Scientist: The binder covers a patch of strands and loops on a META domain-containing protein from Spirosoma.

The target sequence is: MKSLLFALSCVLLVSQCKPSAPKLDPKIARLVGTWVLEKPDSAAGSTVTFALDMANPPHDITSFDLQGQSVQTSYVGRMYATIDGTMQFQQISQTAKSGSDQTDPSVSQSYLVKLGSVARYEQLTDSTLRLYFGRPRSGVLSYKIRR

The starting design, a 94-residue minibinder, is: DIKEFIKSIEFILKALKKVKNLKELKELAEELQDIFNKYGEYINPEFKRKLQFILNLFDKDADYRDPEKYFRKLKRYLKRLLEDVLEFLKKKKQ

Computed backbone of the complex, before any changes:
Amino acid sequence: MKSLLFALSCVLLVSQCKPSAPKLDPKIARLVGTWVLEKPDSAAGSTVTFALDMANPPHDITSFDLQGQSVQTSYVGRMYATIDGTMQFQQISQTAKSGSDQTDPSVSQSYLVKLGSVARYEQLTDSTLRLYFGRPRSGVLSYKIRR
Amino acid sequence: DIKEFIKSIEFILKALKKVKNLKELKELAEELQDIFNKYGEYINPEFKRKLQFILNLFDKDADYRDPEKYFRKLKRYLKRLLEDVLEFLKKKKQ
Repeated sequence: MKSLLFALSCVLLVSQCKPSAPKLDPKIARLVGTWVLEKPDSAAGSTVTFALDMANPPHDITSFDLQGQSVQTSYVGRMYATIDGTMQFQQISQTAKSGSDQTDPSVSQSYLVKLGSVARYEQLTDSTLRLYFGRPRSGVLSYKIRR
Repeated sequence: DIKEFIKSIEFILKALKKVKNLKELKELAEELQDIFNKYGEYINPEFKRKLQFILNLFDKDADYRDPEKYFRKLKRYLKRLLEDVLEFLKKKKQ
């Protein structure tokens, strides 16, 4: 009887170990990490890094910390995503510039504006990510996972 | 008063059950935004940001191939946000 109770506990522990974290859909979990922009070419190499915000419940709308690099500037913000493919960025703000405030704002600014108008995402593979911006879908930012 | 805030949230949850369309849903979400602004000292700012996420969806041209599905999606988002706020406030009250 003690062995039976131990075996039952082991079975329950195995069953419960899979969802030890909040019930996070794999589609949302795969967003975590650093993504490097491939298209459009003008801003290629720009990055977004999504880190899950575990302090907030990951129900329908999952919260992420956003960090990134856009050509000449670093930026931070918030990102929100749903398993239905909805995504929004909020509170994007620049944290550093590459030592020149005046110069080439057009590329970095254009990229950040597009990022700020993102409304949907698509994960075509485990290593590729598309963000759709503008209304209704004026364009796409195409990323690849780093490492 | 945190009790008043909780009662306001519970009232919005009850009203949500009677909402029939996107217009009424948007109006209720805007009413909730006013409540969040009134009682802002009691809530995690992330709740305000998630409400803004939902409010932004009313202003976008959604894919209206299935408008009833879109309404149910936004209604579900608002309901879950309200439930999370209630859970947070009840823990904070204790």

How do they meet?

Colleague: The structures and every change in binding are predictions, not measurements. The binder's third helix lies across target strands bearing Y80, T82 and Q88, while its fourth meets the target loop containing H59, D60 and I61.

Scientist: What does R49G/K60E/D61F do?

Colleague: Predicted binding is essentially unchanged, so the starting design remains the incumbent, the best so far. Glycine gives up the arginine's contacts with target Y80 and Q91, but escapes the like charge of target R78 and keeps a backbone hydrogen bond to Q90. Binder F61 trades a salt bridge with target R135 for packing on T86, and binder E60 reaches target A119.

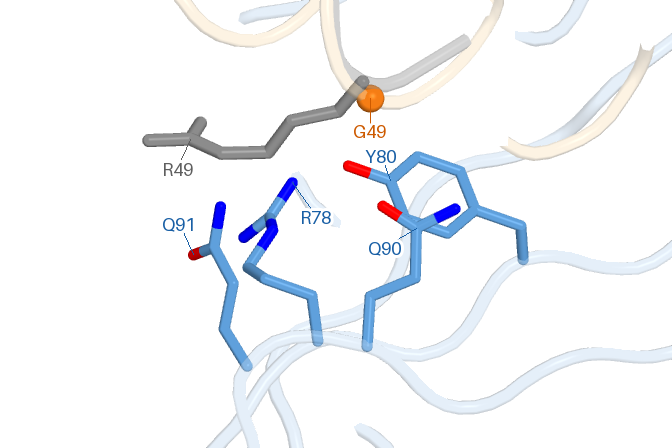
R49G near target R78, Y80, Q90 and Q91, with the old side chain gray, the new one orange and target residues blue. In every panel, a dashed line is a polar contact in that particular model; some don't hold up in repeat predictions, and the text doesn't count them.

Scientist: And K14E/E46D/N56F/K73Q?

Colleague: That mutant is predicted to boost binding and becomes the incumbent. Binder D46, though shorter, keeps the salt bridge to target R78 and hydrogen bonds to S63 and Y80. Binder F56 replaces a hydrogen bond to target Q88 with packing across Q88 and A119. Binder Q73 settles against target D84, while E14 makes no steady contact. Extra nonpolar burial by the phenylalanine may help, but it isn't tested alone.

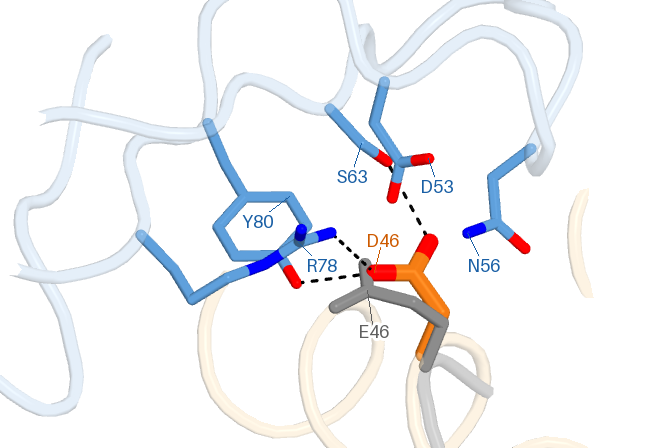
E46D among target D53, N56, S63, R78 and Y80.

Scientist: What about D1P/R49G/D59E?

Colleague: The computed result is about level, and the incumbent stays. Binder position 1 is off the interface, and E59 keeps a backbone hydrogen bond to target R135. Binder G49 loses contact with target Y80 while retaining its backbone bond to Q90, which suggests the arginine side chain is dispensable.

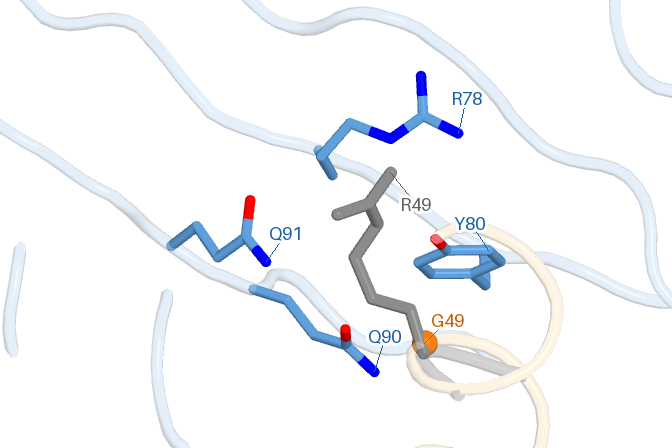
R49G beside target R78, Y80, Q90 and Q91.

Scientist: How does K50R/F53N/R76Y fare?

Colleague: It is a large predicted loss, with no reliable docking to inspect. In the incumbent, binder F53 nestles among target I61, Y80, T82, T86, M87 and Q88, and a small, polar asparagine probably cannot fill that space. The mutant also alters binder K50, which lies on target I61 and Y80, and removes binder R76's salt bridges to target D60 and D84.

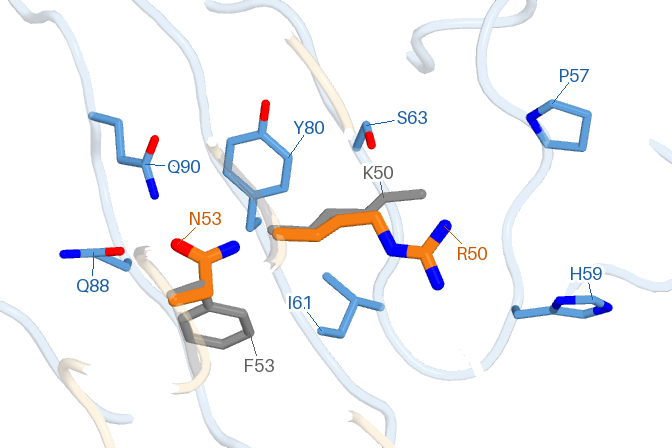
F53N and K50R overlaid on the earlier design's pose, near target I61, Y80 and Q88.

Scientist: What happens with K50F/Y77E/D84S?

Colleague: This is computed to be strongly unfavorable, and the binder's placement becomes uncertain. Binder Y77 had packed on target D60 and hydrogen-bonded to target T82 and D84, so glutamate would bring negative charge to an acidic spot. Binder D84's hydrogen bond to target H59 and the packing of binder K50 may suffer too.

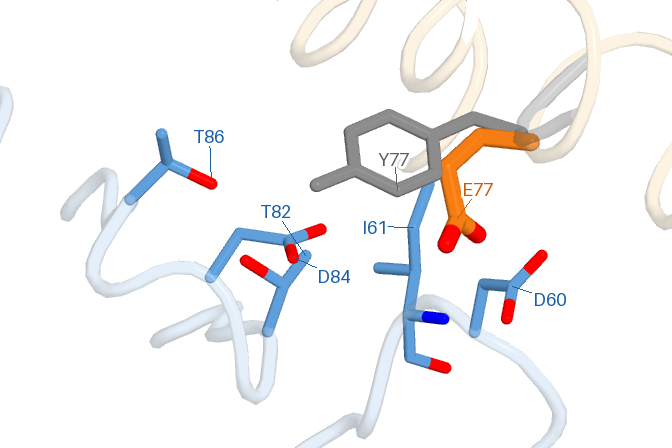
Y77E overlaid on the earlier design's pose, by target D60, I61, T82, D84 and T86.

Scientist: And K50E/I54V/Q73R/D84Q?

Colleague: They are predicted to diminish binding sharply, with no trustworthy pose. Binder K50 and I54 both rested on target I61, and shorter side chains might leave it poorly covered. The binder residues facing target D84 and H59 change as well, so the cause remains open.

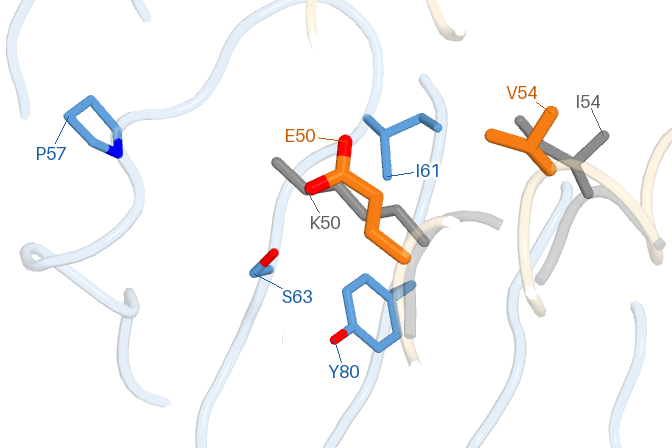
K50E and I54V near target P57, I61, S63 and Y80.

Scientist: What does Q52V/F53G/K60L give?

Colleague: A steep predicted loss, without a dependable model of the complex. Binder Q52 only grazed target Q88 and Q90, and binder K60 lay on target A119. I suspect F53G most, since it removes the ring from the middle of the interface, and glycine can loosen a helix.

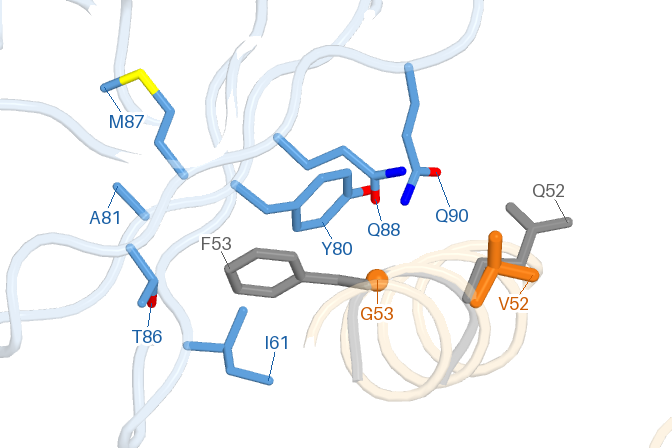
F53G and Q52V overlaid on the earlier design's pose, near target I61, Y80, M87, Q88 and Q90.

Scientist: How about Q52N/Q73Y/R76Y?

Colleague: Computed binding hardly moves, so the incumbent holds. Binder N52 stays peripheral, and Y73 rests on target D84 as glutamine did. Binder Y76 loses the arginine's salt bridges but hydrogen-bonds to target D60, which gains a salt bridge from binder R80. That compensation may explain the tolerance, and it makes R76Y a less likely cause of the earlier loss.

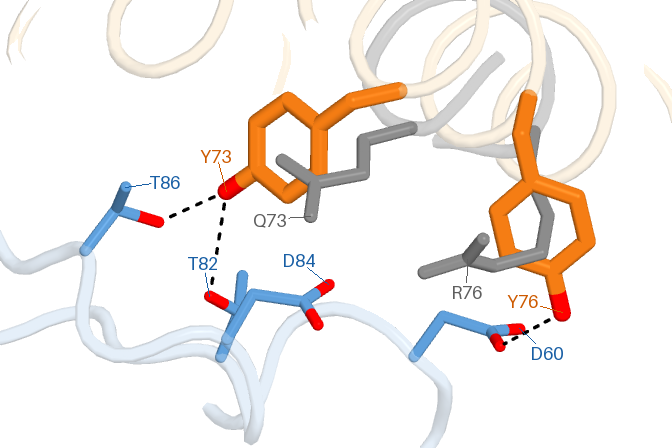
R76Y and Q73Y beside target D60, T82, D84 and T86.

Scientist: What comes of R49F/F56M/Y77D?

Colleague: The combination is computed to be very unfavorable. Binder F49 packs on target Y80, Q90 and Q91, but M56 loses the phenylalanine's reach to target A119. Binder D77 gives up the tyrosine's packing and hydrogen bonds and sits near the like charge of target D60. As with Y77E, repulsion is a plausible contributor.

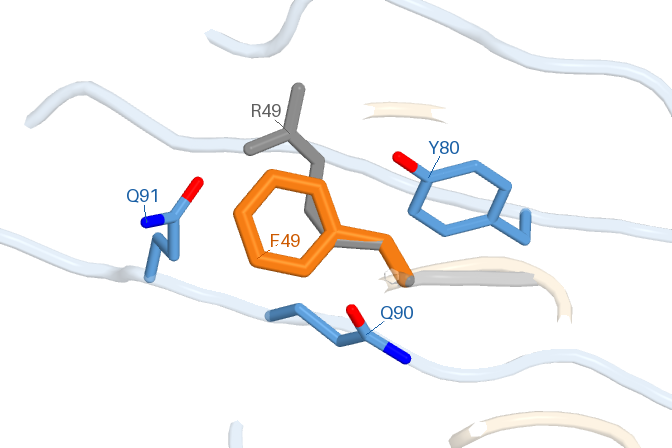
R49F by target Y80, Q90 and Q91, with the old binder overlaid on the new pose.

Scientist: And R49G/Y77M/R80S?

Colleague: This brings a predicted gain, making it the new incumbent. Binder M77 loses the tyrosine's hydrogen bonds but still packs on target I61 and T82, and makes a backbone hydrogen bond with D60. Binder S80 touches target D60 as well as H59, and binder F53 now reaches target A81. G49 again keeps only its backbone bond to target Q90. Smaller side chains may let the helices seat more closely, though no substitution is isolated.

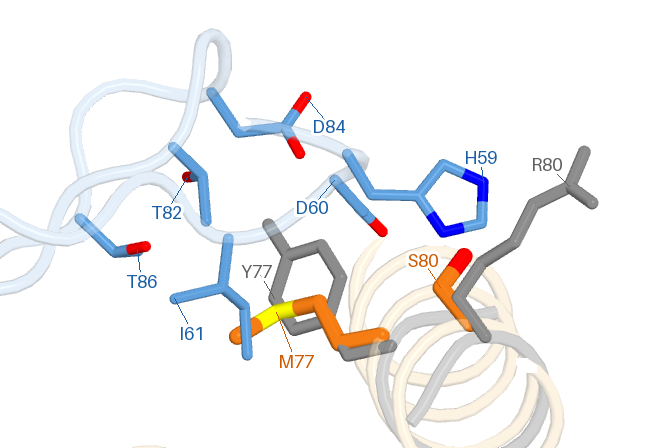
Y77M and R80S against target H59, D60, I61, T82, D84 and T86.

Scientist: What about Q52K/K69W/S80R?

Colleague: It is predicted to diminish binding and is set aside. Binder K52 gains packing on target Q90, and W69 on target D84. However, binder R80 lacks the serine's contact with target D60, and binder F53, F56 and Q73 lose touch with target A81, V118 and D84, respectively. The added bulk may disturb the fit.

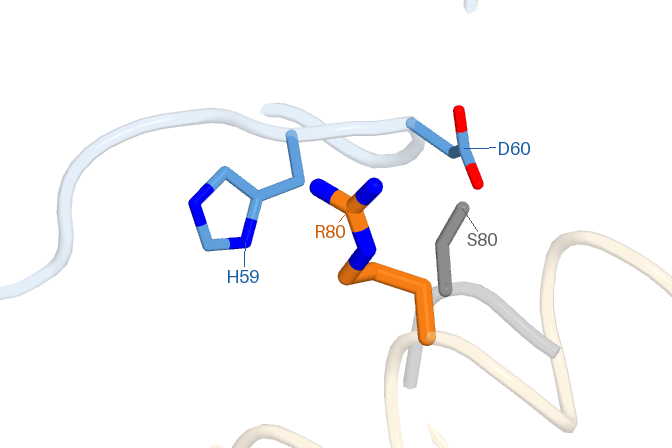
S80R next to target H59 and D60.

Scientist: How does Q52R/F53Y/F56L/E83L compare?

Colleague: The predicted loss is severe, and no convincing pose emerges. Tyrosine adds only a hydroxyl to binder F53, but a snug site may have no room or partner for it. Leucine may also cover target Q88, V118 and A119 less well than binder F56. Binder Q52 and E83 were only marginal contacts.

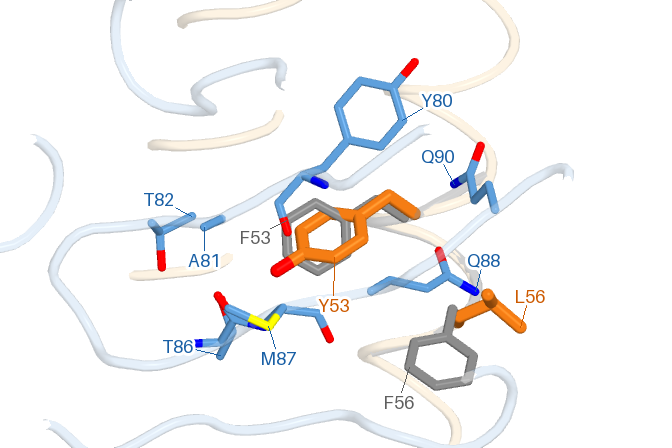
F53Y and F56L overlaid on the earlier design's pose, near target Y80, T82, T86, M87 and Q88.

Scientist: And F53Y/A62E/R76V?

Colleague: That too is computed to be highly unfavorable, with the docking unresolved. Binder A62 had no steady contact, while valine cannot reproduce binder R76's salt bridges to target D60 and D84. F53Y is common to this mutant and the previous one, which strengthens the suspicion about the hydroxyl without proving it.

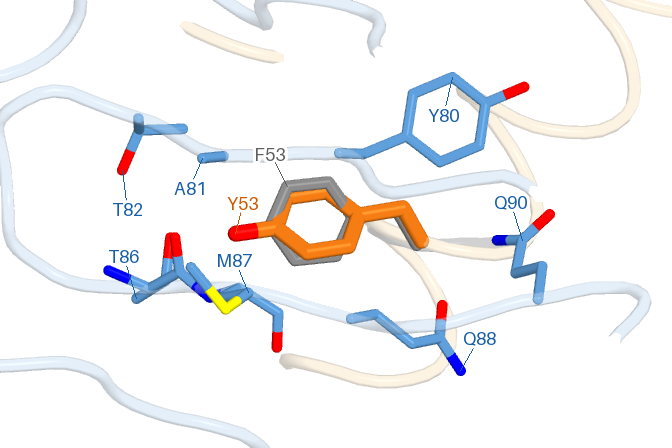
F53Y overlaid on the earlier design's pose, among target Y80, A81, T82, T86, M87 and Q88.

Scientist: What does D46S/K60Y/Q73H/R76T do?

Colleague: It is predicted to diminish binding greatly. Binder S46 hydrogen-bonds to target N56, S63 and R78, but loses the salt bridge to R78 and the bond to Y80. Binder T76 merely brushes target D60, with both salt bridges gone. Binder Y60 adds packing on target T86 and R120, and H73 hydrogen-bonds to target D84, but these apparently cannot offset losing charge pairs on both helices.

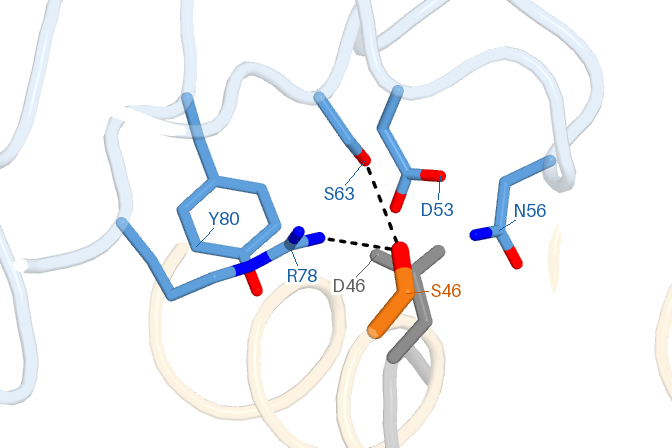
D46S among target D53, N56, S63, R78 and Y80.

Scientist: What about N21K/D59E/M77Y?

Colleague: Predicted binding stays about the same, and the incumbent is kept. Binder K21 and E59 make no steady contact. Binder Y77 hydrogen-bonds to target T82, D84 and T86, while binder F53 loses its contact with target A81. Tyrosine and methionine both seem to suit the site, so methionine alone probably doesn't explain the earlier gain.

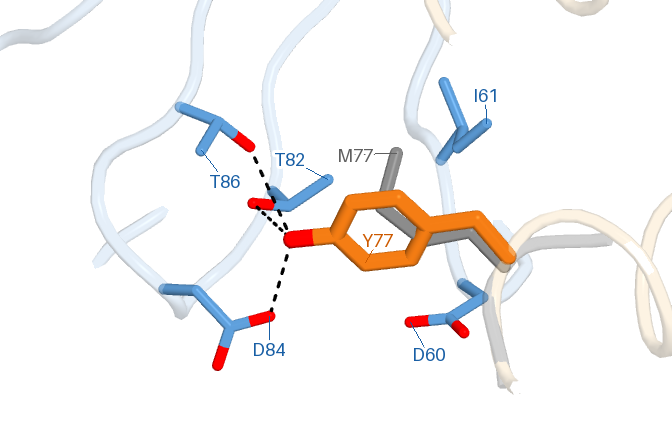
M77Y against target D60, I61, T82, D84 and T86.

Scientist: And K50D/F53D/D84N?

Colleague: A heavy predicted loss, with no credible bound arrangement. Aspartates replace binder K50 and F53, which both covered target I61 and Y80, and burying short, charged side chains there would probably be costly. Asparagine could also alter binder D84's hydrogen bond to target H59.

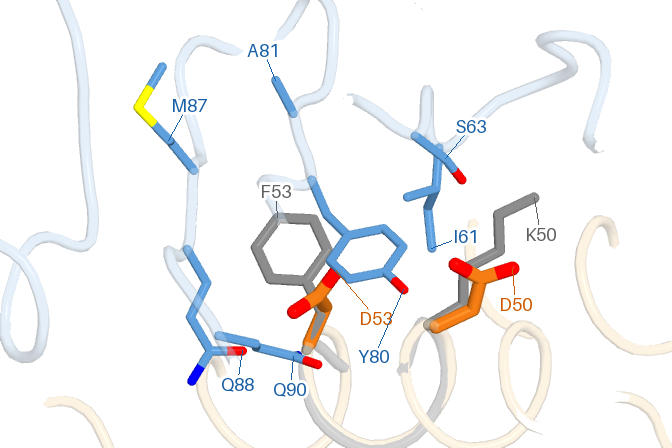
F53D and K50D overlaid on the earlier design's pose, near target I61, S63, Y80, M87 and Q88.

Scientist: Which design comes out best overall?

Colleague: The one carrying K14E/E46D/R49G/N56F/K73Q/Y77M/R80S. It is predicted to bind better than the starting design, with a confidently modelled interface.

Its sequence is: DIKEFIKSIEFILEALKKVKNLKELKELAEELQDIFNKYGEYINPDFKGKLQFILFLFDKDADYRDPEKYFRQLKRMLKSLLEDVLEFLKKKKQ

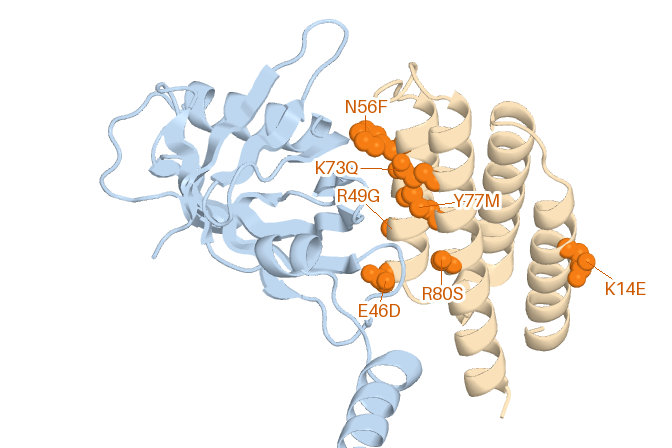
The whole final complex, with the target pale blue, the binder pale orange and side chains that differ from the start as orange spheres.

Scientist: So what does this target want from a binder?

Colleague: The predictions favor phenylalanine at binder position 53, among target I61, Y80, T82 and their neighbors, supported by binder K50 and I54. Another phenylalanine at binder 56 covers target Q88, V118 and A119, and methionine or tyrosine at binder 77 covers target I61 and T82.

Around that core, they favor an acid at binder 46 for target R78, aspartate at binder 84 for target H59, and arginine at binder 76 for target D60 and D84, although tyrosine is tolerated there. Glycine suffices at binder 49, and serine looks suitable at binder 80.

Since substitutions always come in groups, the cautions are inferences. The predictions argue against replacing binder F53, even with tyrosine, or binder K50 or D84. They also disfavor short side chains at binder 76 and acids at binder 77, beside the target's own aspartates.